Designing an antibody Fv against an XRE family transcriptional regulator

The target is an XRE family transcriptional regulator from Bacilli: MQYKLFALRKEQNMSQSEVASLLGITTKTYGLKERGESPFDSDEMFKLSRLFNRPMDEIFLPRSHRIGDKF

The starting Fv, numbered sequentially along each chain: VH: QVQLVQSGAEVKKPGASVKVSCKASGYDFTESIIVWVRQAPGQGLEWMGDLVVELDKAFYSENFKGRVTMTRDTSTSTVYMELSSLRSEDTAVYYCARDPNPDVESDHWGQGTLVTVSS VL: DIQMTQSPSSLSASVGDRVTITCQASQDAAEDLSWYQQKPGKAPKLLIYYADNLGDGVPSRFSGSGSGQDYTLTISSLQPEDFATYYCLQSGGSPDTFGQGTKLEIK

This is the structural model for those sequences.
């Protein structure tokens, strides 16, 4: 769950559909990403950073550990 | 075992305030969203607001904005809902619940707290 | 606010019947829709989350479906313990909104 993103969206009184439209993705796809079932890509993360006027670490949770990761 | 245990029933006079507690156990409390819902006698469920626990940030229904405050204490894994300026129509059972959309876990509800407002 | 219209408001059925309850949102709910069962004097119990995912420990006779604005709860073969009131909750918009409930009674 991307709960920081959830809080920012709710603070702006926005639906998942409205944010999805601003990102140019389907509402279903946005819902999966906000729930943490699918990752945001870098372009989407930059758009959300500008939309909410926040640095990325105030919007998104850290994802992977360095140990056994996919680098 | 996920559990949400609420404080006991309360009887209040009009104009008073009530503070209901909800103690969570059996999961990572700080990564949760806690929802408050009430149900007046013979009525349906009414969303009051939610609290993003890690952020200590709440979002309230317009019907309660200005009278409701939601807070938490991470050291005791407890959330609170305070409703001020009570009226007779605030007589209801008040529930805390874990956000209905957890990634991999089921949602859980507290047992409910009856608040009775009478003169 | 997203309005939720739940249908029917009450329903009589017999054990073994297939039951269908619907919720219609006034705008796309992102499949962020849950179904709850409530018995008198009890807290609501989660049945379905994210439109079609079965809650933990919920019997497989319960199923959810839907997308966009239209969502359905189905009980494939009604059991005596299924007589209760059912609610949907949308969390895809802001604020969250319950349906008004469907009271399921024994015929």
């Amino acid at each position: 769950m991307q709960y920081k993103l959830f809080a920012l969206r709710k603070e702006q009184n926005m639906s998942q559909s409205e944010v999805a439209s601003l990102l140019g993705i389907t509402t279903k796809t946005y819902g999966l990403k906000e729930r943490g079932e699918s990752p945001f890509d870098s372009d989407e993360m930059f758009k959300l950073s500008r939309l909410f006027n926040r640095p990325m670490d105030e919007i998104f949770l850290p994802r992977s550990h360095r140990i056994g990761d996919k680098f | 075992q996920v559990q949400l245990v609420q404080s006991g029933a309360e009887v209040k006079k009009p104009g008073a305030s009530v503070k209901v507690s909800c103690k969570a156990s059996g999961y990572d409390f700080t990564e949760s969203i806690i929802v408050w819902v009430r149900q007046a006698p013979g009525q349906g469920l009414e969303w009051m607001g939610d609290l993003v626990v890690e952020l200590d940030k709440a979002f309230y229904s317009e019907n309660f904005k200005g009278r409701v405050t939601m807070t938490r204490d991470t050291s005791t894994s407890t959330v609170y809902m305070e409703l001020s300026s009570l009226r007779s129509e605030d007589t209801a059972v008040y529930y805390c619940a874990r956000d209905p959309n957890p990634d991999v876990e089921s949602d859980h509800w507290g047992q409910g707290t009856l608040v009775t407002v009478s003169s | 606010d997203i309005q939720m219209t739940q249908s029917p408001s009450s329903l009589s059925a017999s054990v073994g019947d297939r039951v269908t309850i619907t919720c219609q949102a006034s705008q796309d709910a992102a499949e962020d829709l849950s179904w709850y069962q409530q018995k008198p004097g009890k807290a609501p119990k989660l049945l379905i989350y994210y439109a079609d995912n079965l809650g933990d420990g919920v019997p497989s006779r319960f199923s959810g479906s839907g997308s966009g604005q239209d969502y359905t709860l189905t009980i494939s073969s009604l059991q005596p313990e299924d007589f209760a009131t059912y609610y949907c909750l949308q969390s895809g918009g802001s604020p969250d909104t319950f349906g008004q409930g469907t009271k399921l009674e024994i015929k």

All structures and binding effects here are computed estimates, untested by experiment.

Flag on heavy-chain Ile33→Phe with light-chain Tyr50→Phe and Gly93→Leu: a predicted affinity loss against the starting design, our baseline. Heavy-chain Phe33 reaches beyond target Phe6 to Met1 and Tyr3, while light-chain Phe50 leaves target Arg35 for Lys28 and Gly31. Light-chain Leu93 meets target Ser15, but its neighbor Gly92 loses a backbone hydrogen bond to target Gln16, which may outweigh the added packing.

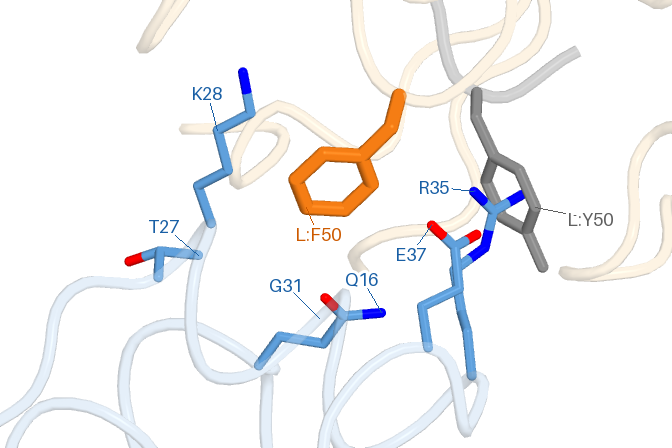
Light-chain Tyr50→Phe, with the old side chain gray, the new one orange and target residues, including Lys28, Gly31 and Arg35, blue. Dashes in these pictures mark polar contacts in a single prediction; the text follows the consensus of the predictions, so the two can differ.

Binding-wise, the design with heavy-chain Ile33→Leu, Phe59→Leu and Asp103→Glu plus light-chain Asp28→Ser is predicted to be badly impaired. It has no reliable docking arrangement, so its contacts are unknown. Heavy-chain Phe59 lies across target Ala7, Lys10 and Glu11 in the baseline, and leucine may cover that helical surface less well.

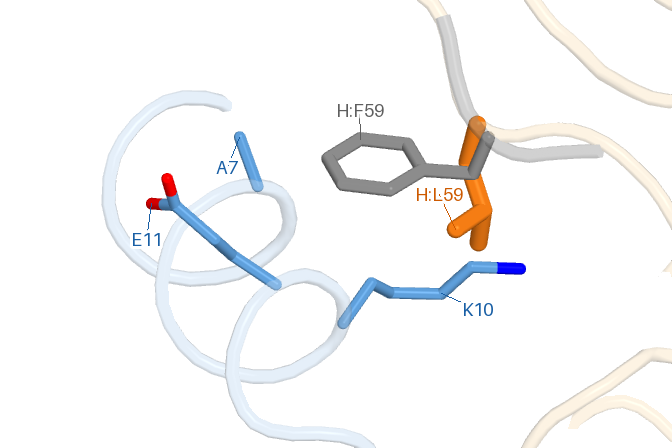
Heavy-chain Phe59→Leu, overlaid on the baseline pose, with target Ala7, Lys10 and Glu11.

The binder next takes heavy-chain Leu55→Ile and light-chain Asp28→Asn, Gly93→Gln and Asp96→Gln. The computed outcome is a steep decline, again with an uncertain placement. Neutralizing light-chain Asp96 rules out its salt bridge to target Lys10, and reshaping heavy-chain Leu55 could disturb its fit against target Tyr3 and Lys4.

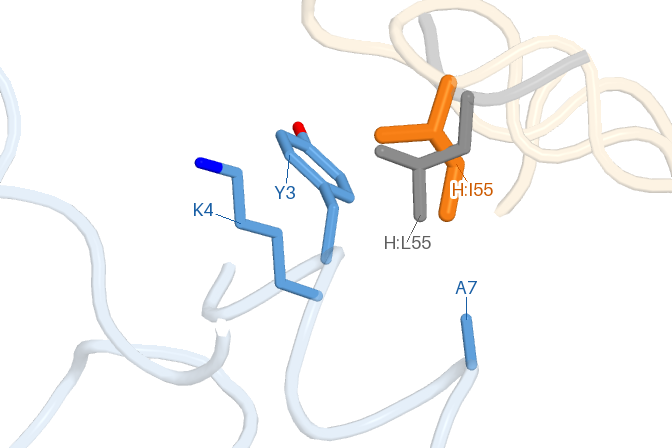
Heavy-chain Leu55→Ile with target Tyr3, Lys4 and Ala7.

Scoring heavy-chain Glu54→Gly with light-chain Asp32→Glu and Ser94→Tyr suggests better predicted binding. The pose shifts, and heavy-chain Gly54 largely lets go of target Tyr3. Where light-chain Asp32 hydrogen-bonds to target Gln16, the longer glutamate reaches the backbone of both Gln16 and Ser17. Light-chain Tyr94 trades target Asn13 for Lys10, whose long side chain suits an aromatic ring, and light-chain Tyr50 gains a hydrogen bond to target Gln16. All three swaps enter the baseline.

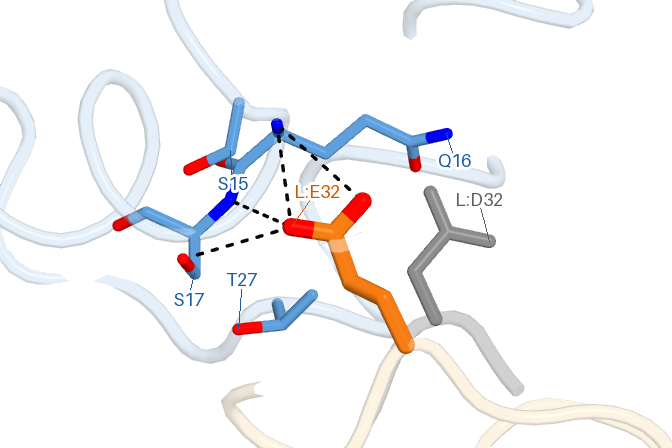
Light-chain Asp32→Glu, with the old binder overlaid on the new pose, near target Gln16, Ser17 and Thr27.

The thing to know about light-chain Gly92→Ala and Gly93→His is that together they strengthen the modeled interaction. Ala92 only brushes the target, but His93 hydrogen-bonds to the backbone of target Asn13 and rests against Ser15, where glycine has no lasting contact. The backbone of light-chain Ser91 also bonds to target Lys10. These gains apparently outweigh losses that include heavy-chain Asp50's salt bridge to that lysine. Both swaps are kept.

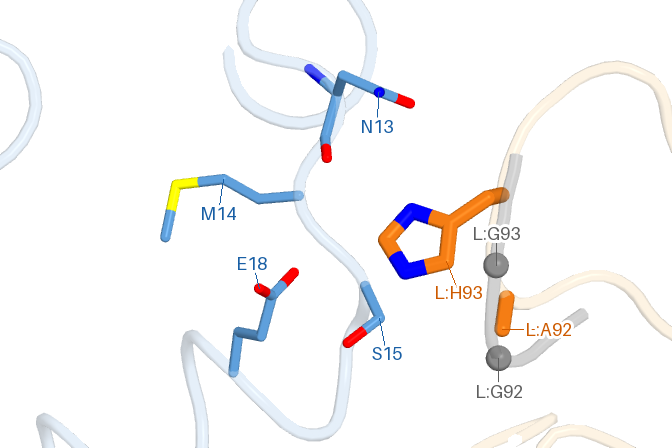
Light-chain Gly92→Ala and Gly93→His with target Asn13, Met14 and Ser15.

With heavy-chain Gly54→Met and light-chain Glu32→Met, the predicted interaction loses much of the baseline's strength. Heavy-chain Met54 finds target Tyr3 and Leu61 as the pose moves. Light-chain Met32 still touches target Gln16 but lacks glutamate's hydrogen bond to its backbone, suggesting that packing alone is insufficient there.

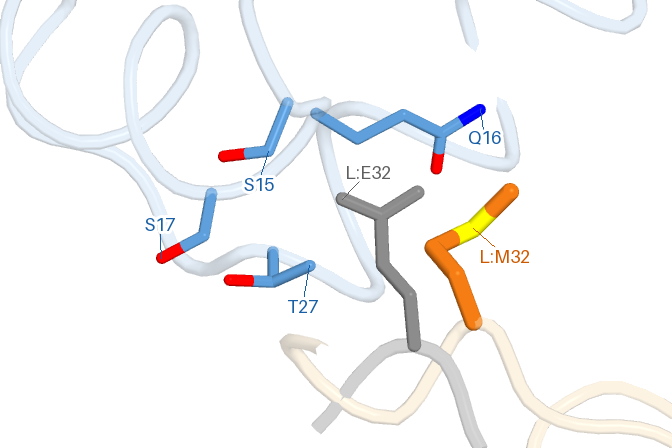
Light-chain Glu32→Met with target Ser15, Gln16 and Ser17.

Flag on heavy-chain Ile33→Val and Pro100→Leu with light-chain His93→Gly: a large predicted affinity loss. Heavy-chain Val33 keeps target Met1 and Phe6, and position 100 stays peripheral. Light-chain Gly93, however, surrenders histidine's hold on target Asn13 and Ser15, making it the likeliest cause.

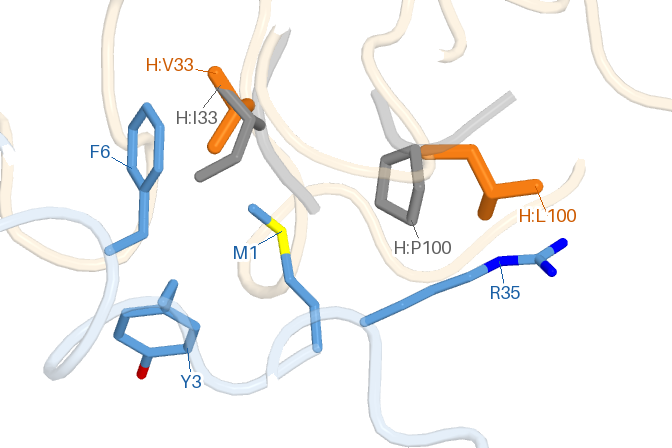
Heavy-chain Ile33→Val and Pro100→Leu with target Met1, Phe6 and Arg35.

For binding, the design with heavy-chain Glu31→Tyr, Asp50→Gly and Gly54→His plus light-chain Tyr50→Leu is expected to be much poorer. Both new heavy-chain rings settle against target Tyr3. Yet light-chain Leu50 loses tyrosine's hydrogen bond to target Gln16 and its packing on Gln16, Thr27 and Lys28, plausibly a greater sacrifice.

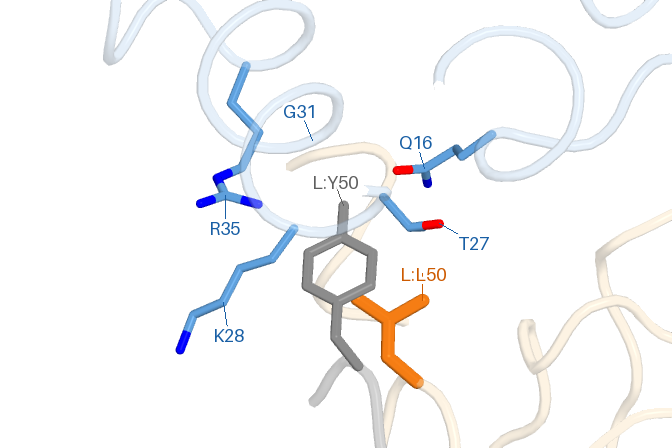
Light-chain Tyr50→Leu with target Gln16, Thr27 and Lys28.

Heavy-chain Glu31→Ile and Ile33→Met go in with light-chain Ala30→Asn, and the outcome is a sharp decline in computed binding. Heavy-chain Ile31 leans on target Tyr3, heavy-chain Met33 retains target Met1 and Phe6, and light-chain Asn30 meets target Ser17. These contacts do not explain the drop.

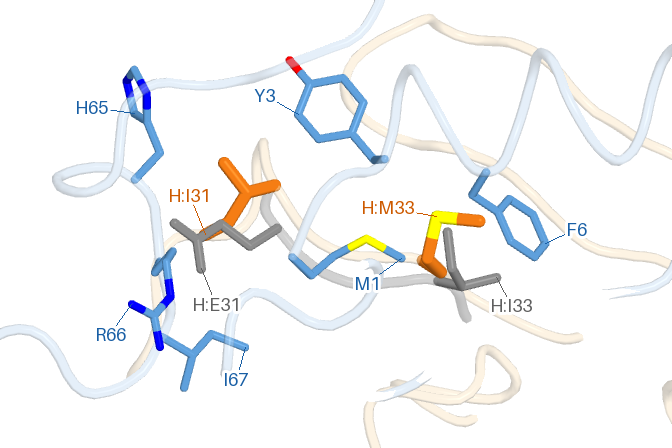
Heavy-chain Ile33→Met and Glu31→Ile with target Met1, Tyr3 and Phe6.

Modeling light-chain Glu32→Ala and Tyr50→Leu suggests far poorer binding. Alanine only grazes target Gln16, and leucine moves to target Gly31 and Leu32. Both hydrogen bonds to Gln16 vanish, and new salt bridges elsewhere seem unable to compensate.

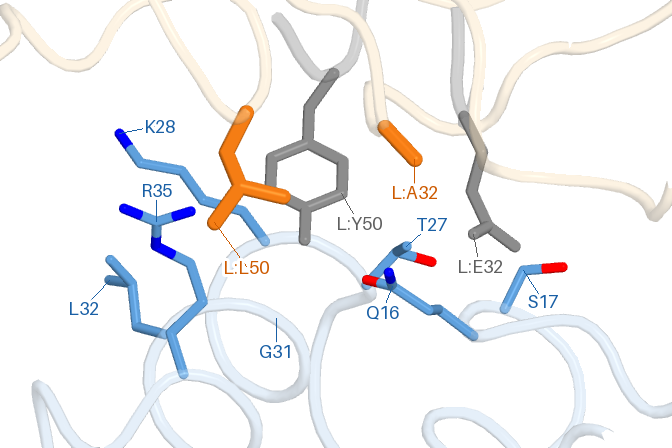
Light-chain Tyr50→Leu and Glu32→Ala with target Gln16, Gly31 and Leu32.

What to know about heavy-chain Phe59→Trp and Pro100→Ser with light-chain Tyr49→Trp and Tyr94→Gln is that they greatly weaken the predicted interaction. Heavy-chain Ser100 and light-chain Trp49 engage target Arg35, and light-chain Gln94 stays on target Lys10. But heavy-chain Trp59 loses target Glu11, and the unchanged light-chain His93 loses target Asn13 and Ser15, so the damage may be partly indirect.

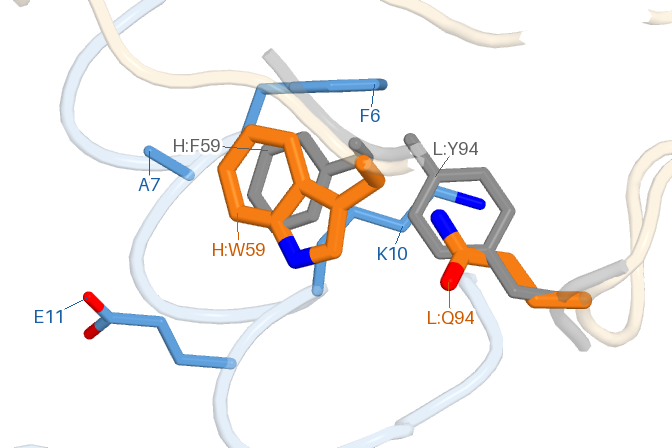
Heavy-chain Phe59→Trp and light-chain Tyr94→Gln with target Ala7, Lys10 and Glu11.

The modeled interaction for heavy-chain Pro100→Val with light-chain Glu32→Ser and Ser91→Asp loses strength against the baseline. Light-chain Ser32 still hydrogen-bonds to target Gln16, while light-chain Asp91 exchanges a backbone bond with target Lys10 for a salt bridge to Arg35. Light-chain His93 also loses its bond to target Asn13, so the new charge pair may come at this loop's expense.

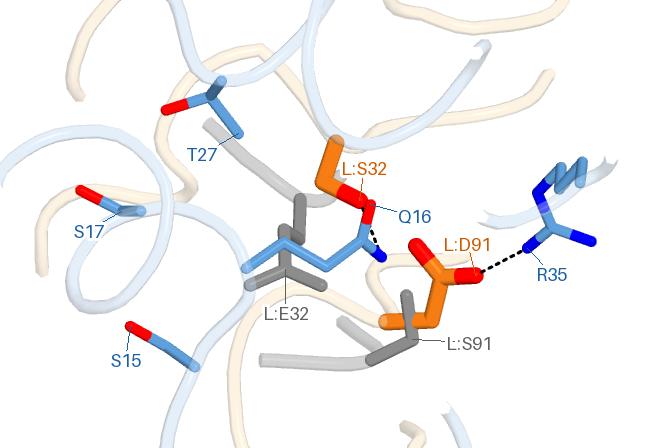
Light-chain Glu32→Ser and Ser91→Asp with target Gln16 and Arg35.

Flag on heavy-chain Ile33→Val and Pro100→Leu alone: little predicted change in affinity, so the baseline stays. Valine preserves the hydrophobic contact with target Met1 and Phe6, and leucine makes no steady contact. The earlier design with this pair differs only by light-chain His93→Gly, which ties that large loss to removing the histidine.

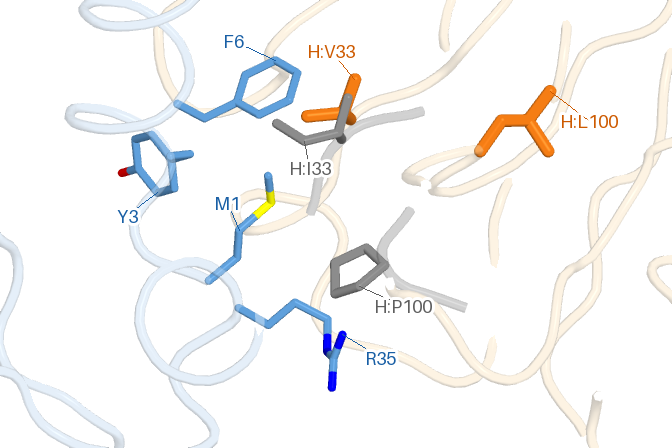
Heavy-chain Ile33→Val and Pro100→Leu beside target Met1, Tyr3, Phe6 and Arg35.

Binding-wise, the heavy-chain Val52→Ala and Phe59→Tyr design is predicted to be severely impaired. Alanine loses valine's contacts with target Tyr3 and Phe6, and tyrosine loses phenylalanine's with target Ala7, Lys10 and Glu11. Alanine may be too short and the added hydroxyl awkward to fit, though the effects cannot be separated.

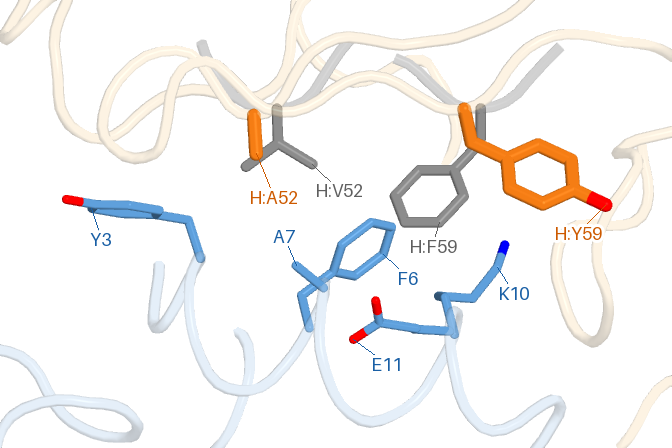
Heavy-chain Phe59→Tyr and Val52→Ala with target Tyr3, Phe6, Ala7, Lys10 and Glu11.

The binder takes heavy-chain Thr30→Glu, Asp99→Tyr and Asp103→Gly plus light-chain Glu31→Tyr. The predicted outcome for binding is an improvement. Heavy-chain Tyr99 packs against target Phe6, and light-chain Tyr31 against target Thr27 and Lys28. Each replaces a largely idle acidic side chain with a broad ring, a plausible source of the gain. Light-chain Glu32 adds a salt bridge to target Arg9, while heavy-chain positions 30 and 103 make little or no contact. All four swaps join the baseline.

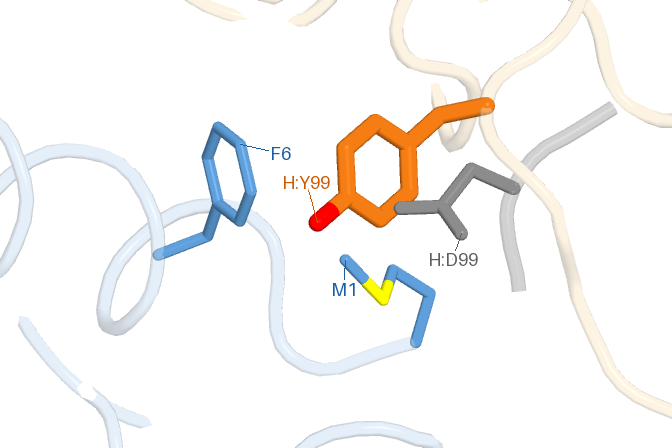
Heavy-chain Asp99→Tyr with target Met1 and Phe6.

Scoring heavy-chain Asp50→Met and light-chain Ala92→His points to much poorer predicted binding. The methionine reaches target Phe6 and Lys10, and the histidine target Ser15, where their predecessors only skim the surface. However, light-chain Tyr31 loses target Thr27 and Lys28, and heavy-chain Pro102 loses target Glu37. The added bulk may push other contacts apart.

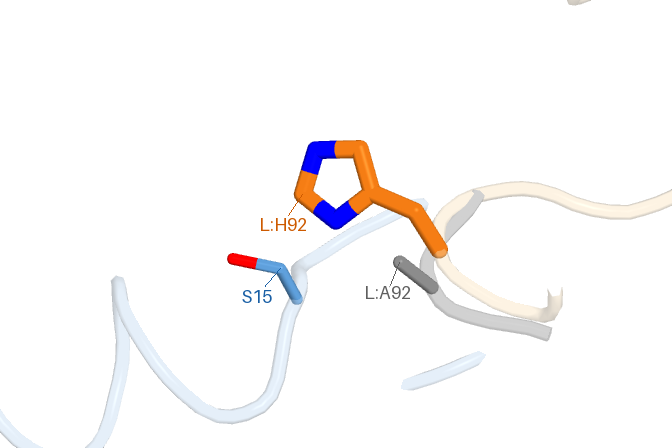
Light-chain Ala92→His with target Ser15.

The best design overall carries heavy-chain Thr30→Glu, Glu54→Gly, Asp99→Tyr and Asp103→Gly with light-chain Glu31→Tyr, Asp32→Glu, Gly92→Ala, Gly93→His and Ser94→Tyr. It has a confidently modeled interface and is predicted to bind far better than the start: VH: QVQLVQSGAEVKKPGASVKVSCKASGYDFEESIIVWVRQAPGQGLEWMGDLVVGLDKAFYSENFKGRVTMTRDTSTSTVYMELSSLRSEDTAVYYCARYPNPGVESDHWGQGTLVTVSS VL: DIQMTQSPSSLSASVGDRVTITCQASQDAAYELSWYQQKPGKAPKLLIYYADNLGDGVPSRFSGSGSGQDYTLTISSLQPEDFATYYCLQSAHYPDTFGQGTKLEIK

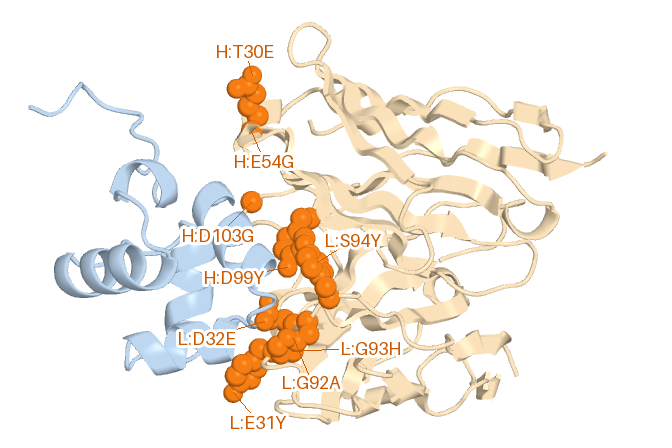
The final complex, with the target pale blue, the binder pale orange and side chains that differ from the start as orange spheres.

On the heavy chain, the predictions favor hydrophobic and aromatic cover for the target helix spanning Tyr3 to Glu11. Heavy-chain Ile33, Val52 and Tyr99 meet target Phe6, and valine appears tolerable at position 33. Heavy-chain Leu55 and Phe59 extend the cover, with Lys57 supplying a positive charge for target Glu11.

On the light chain, they favor hydrogen bonds supported by aromatic packing: Glu32 and Tyr50 at target Gln16, His93 at the backbone of target Asn13, Tyr94 on target Lys10, and Tyr31 on target Thr27 and Lys28. Of these, only His93 has its contribution isolated.

The predictions disfavor returning that histidine to glycine. On the less certain evidence of combined swaps, they also disfavor nonpolar side chains at light-chain 32 and 50, replacing heavy-chain Val52 or Phe59, and enlarging heavy-chain 50 and light-chain 92 together.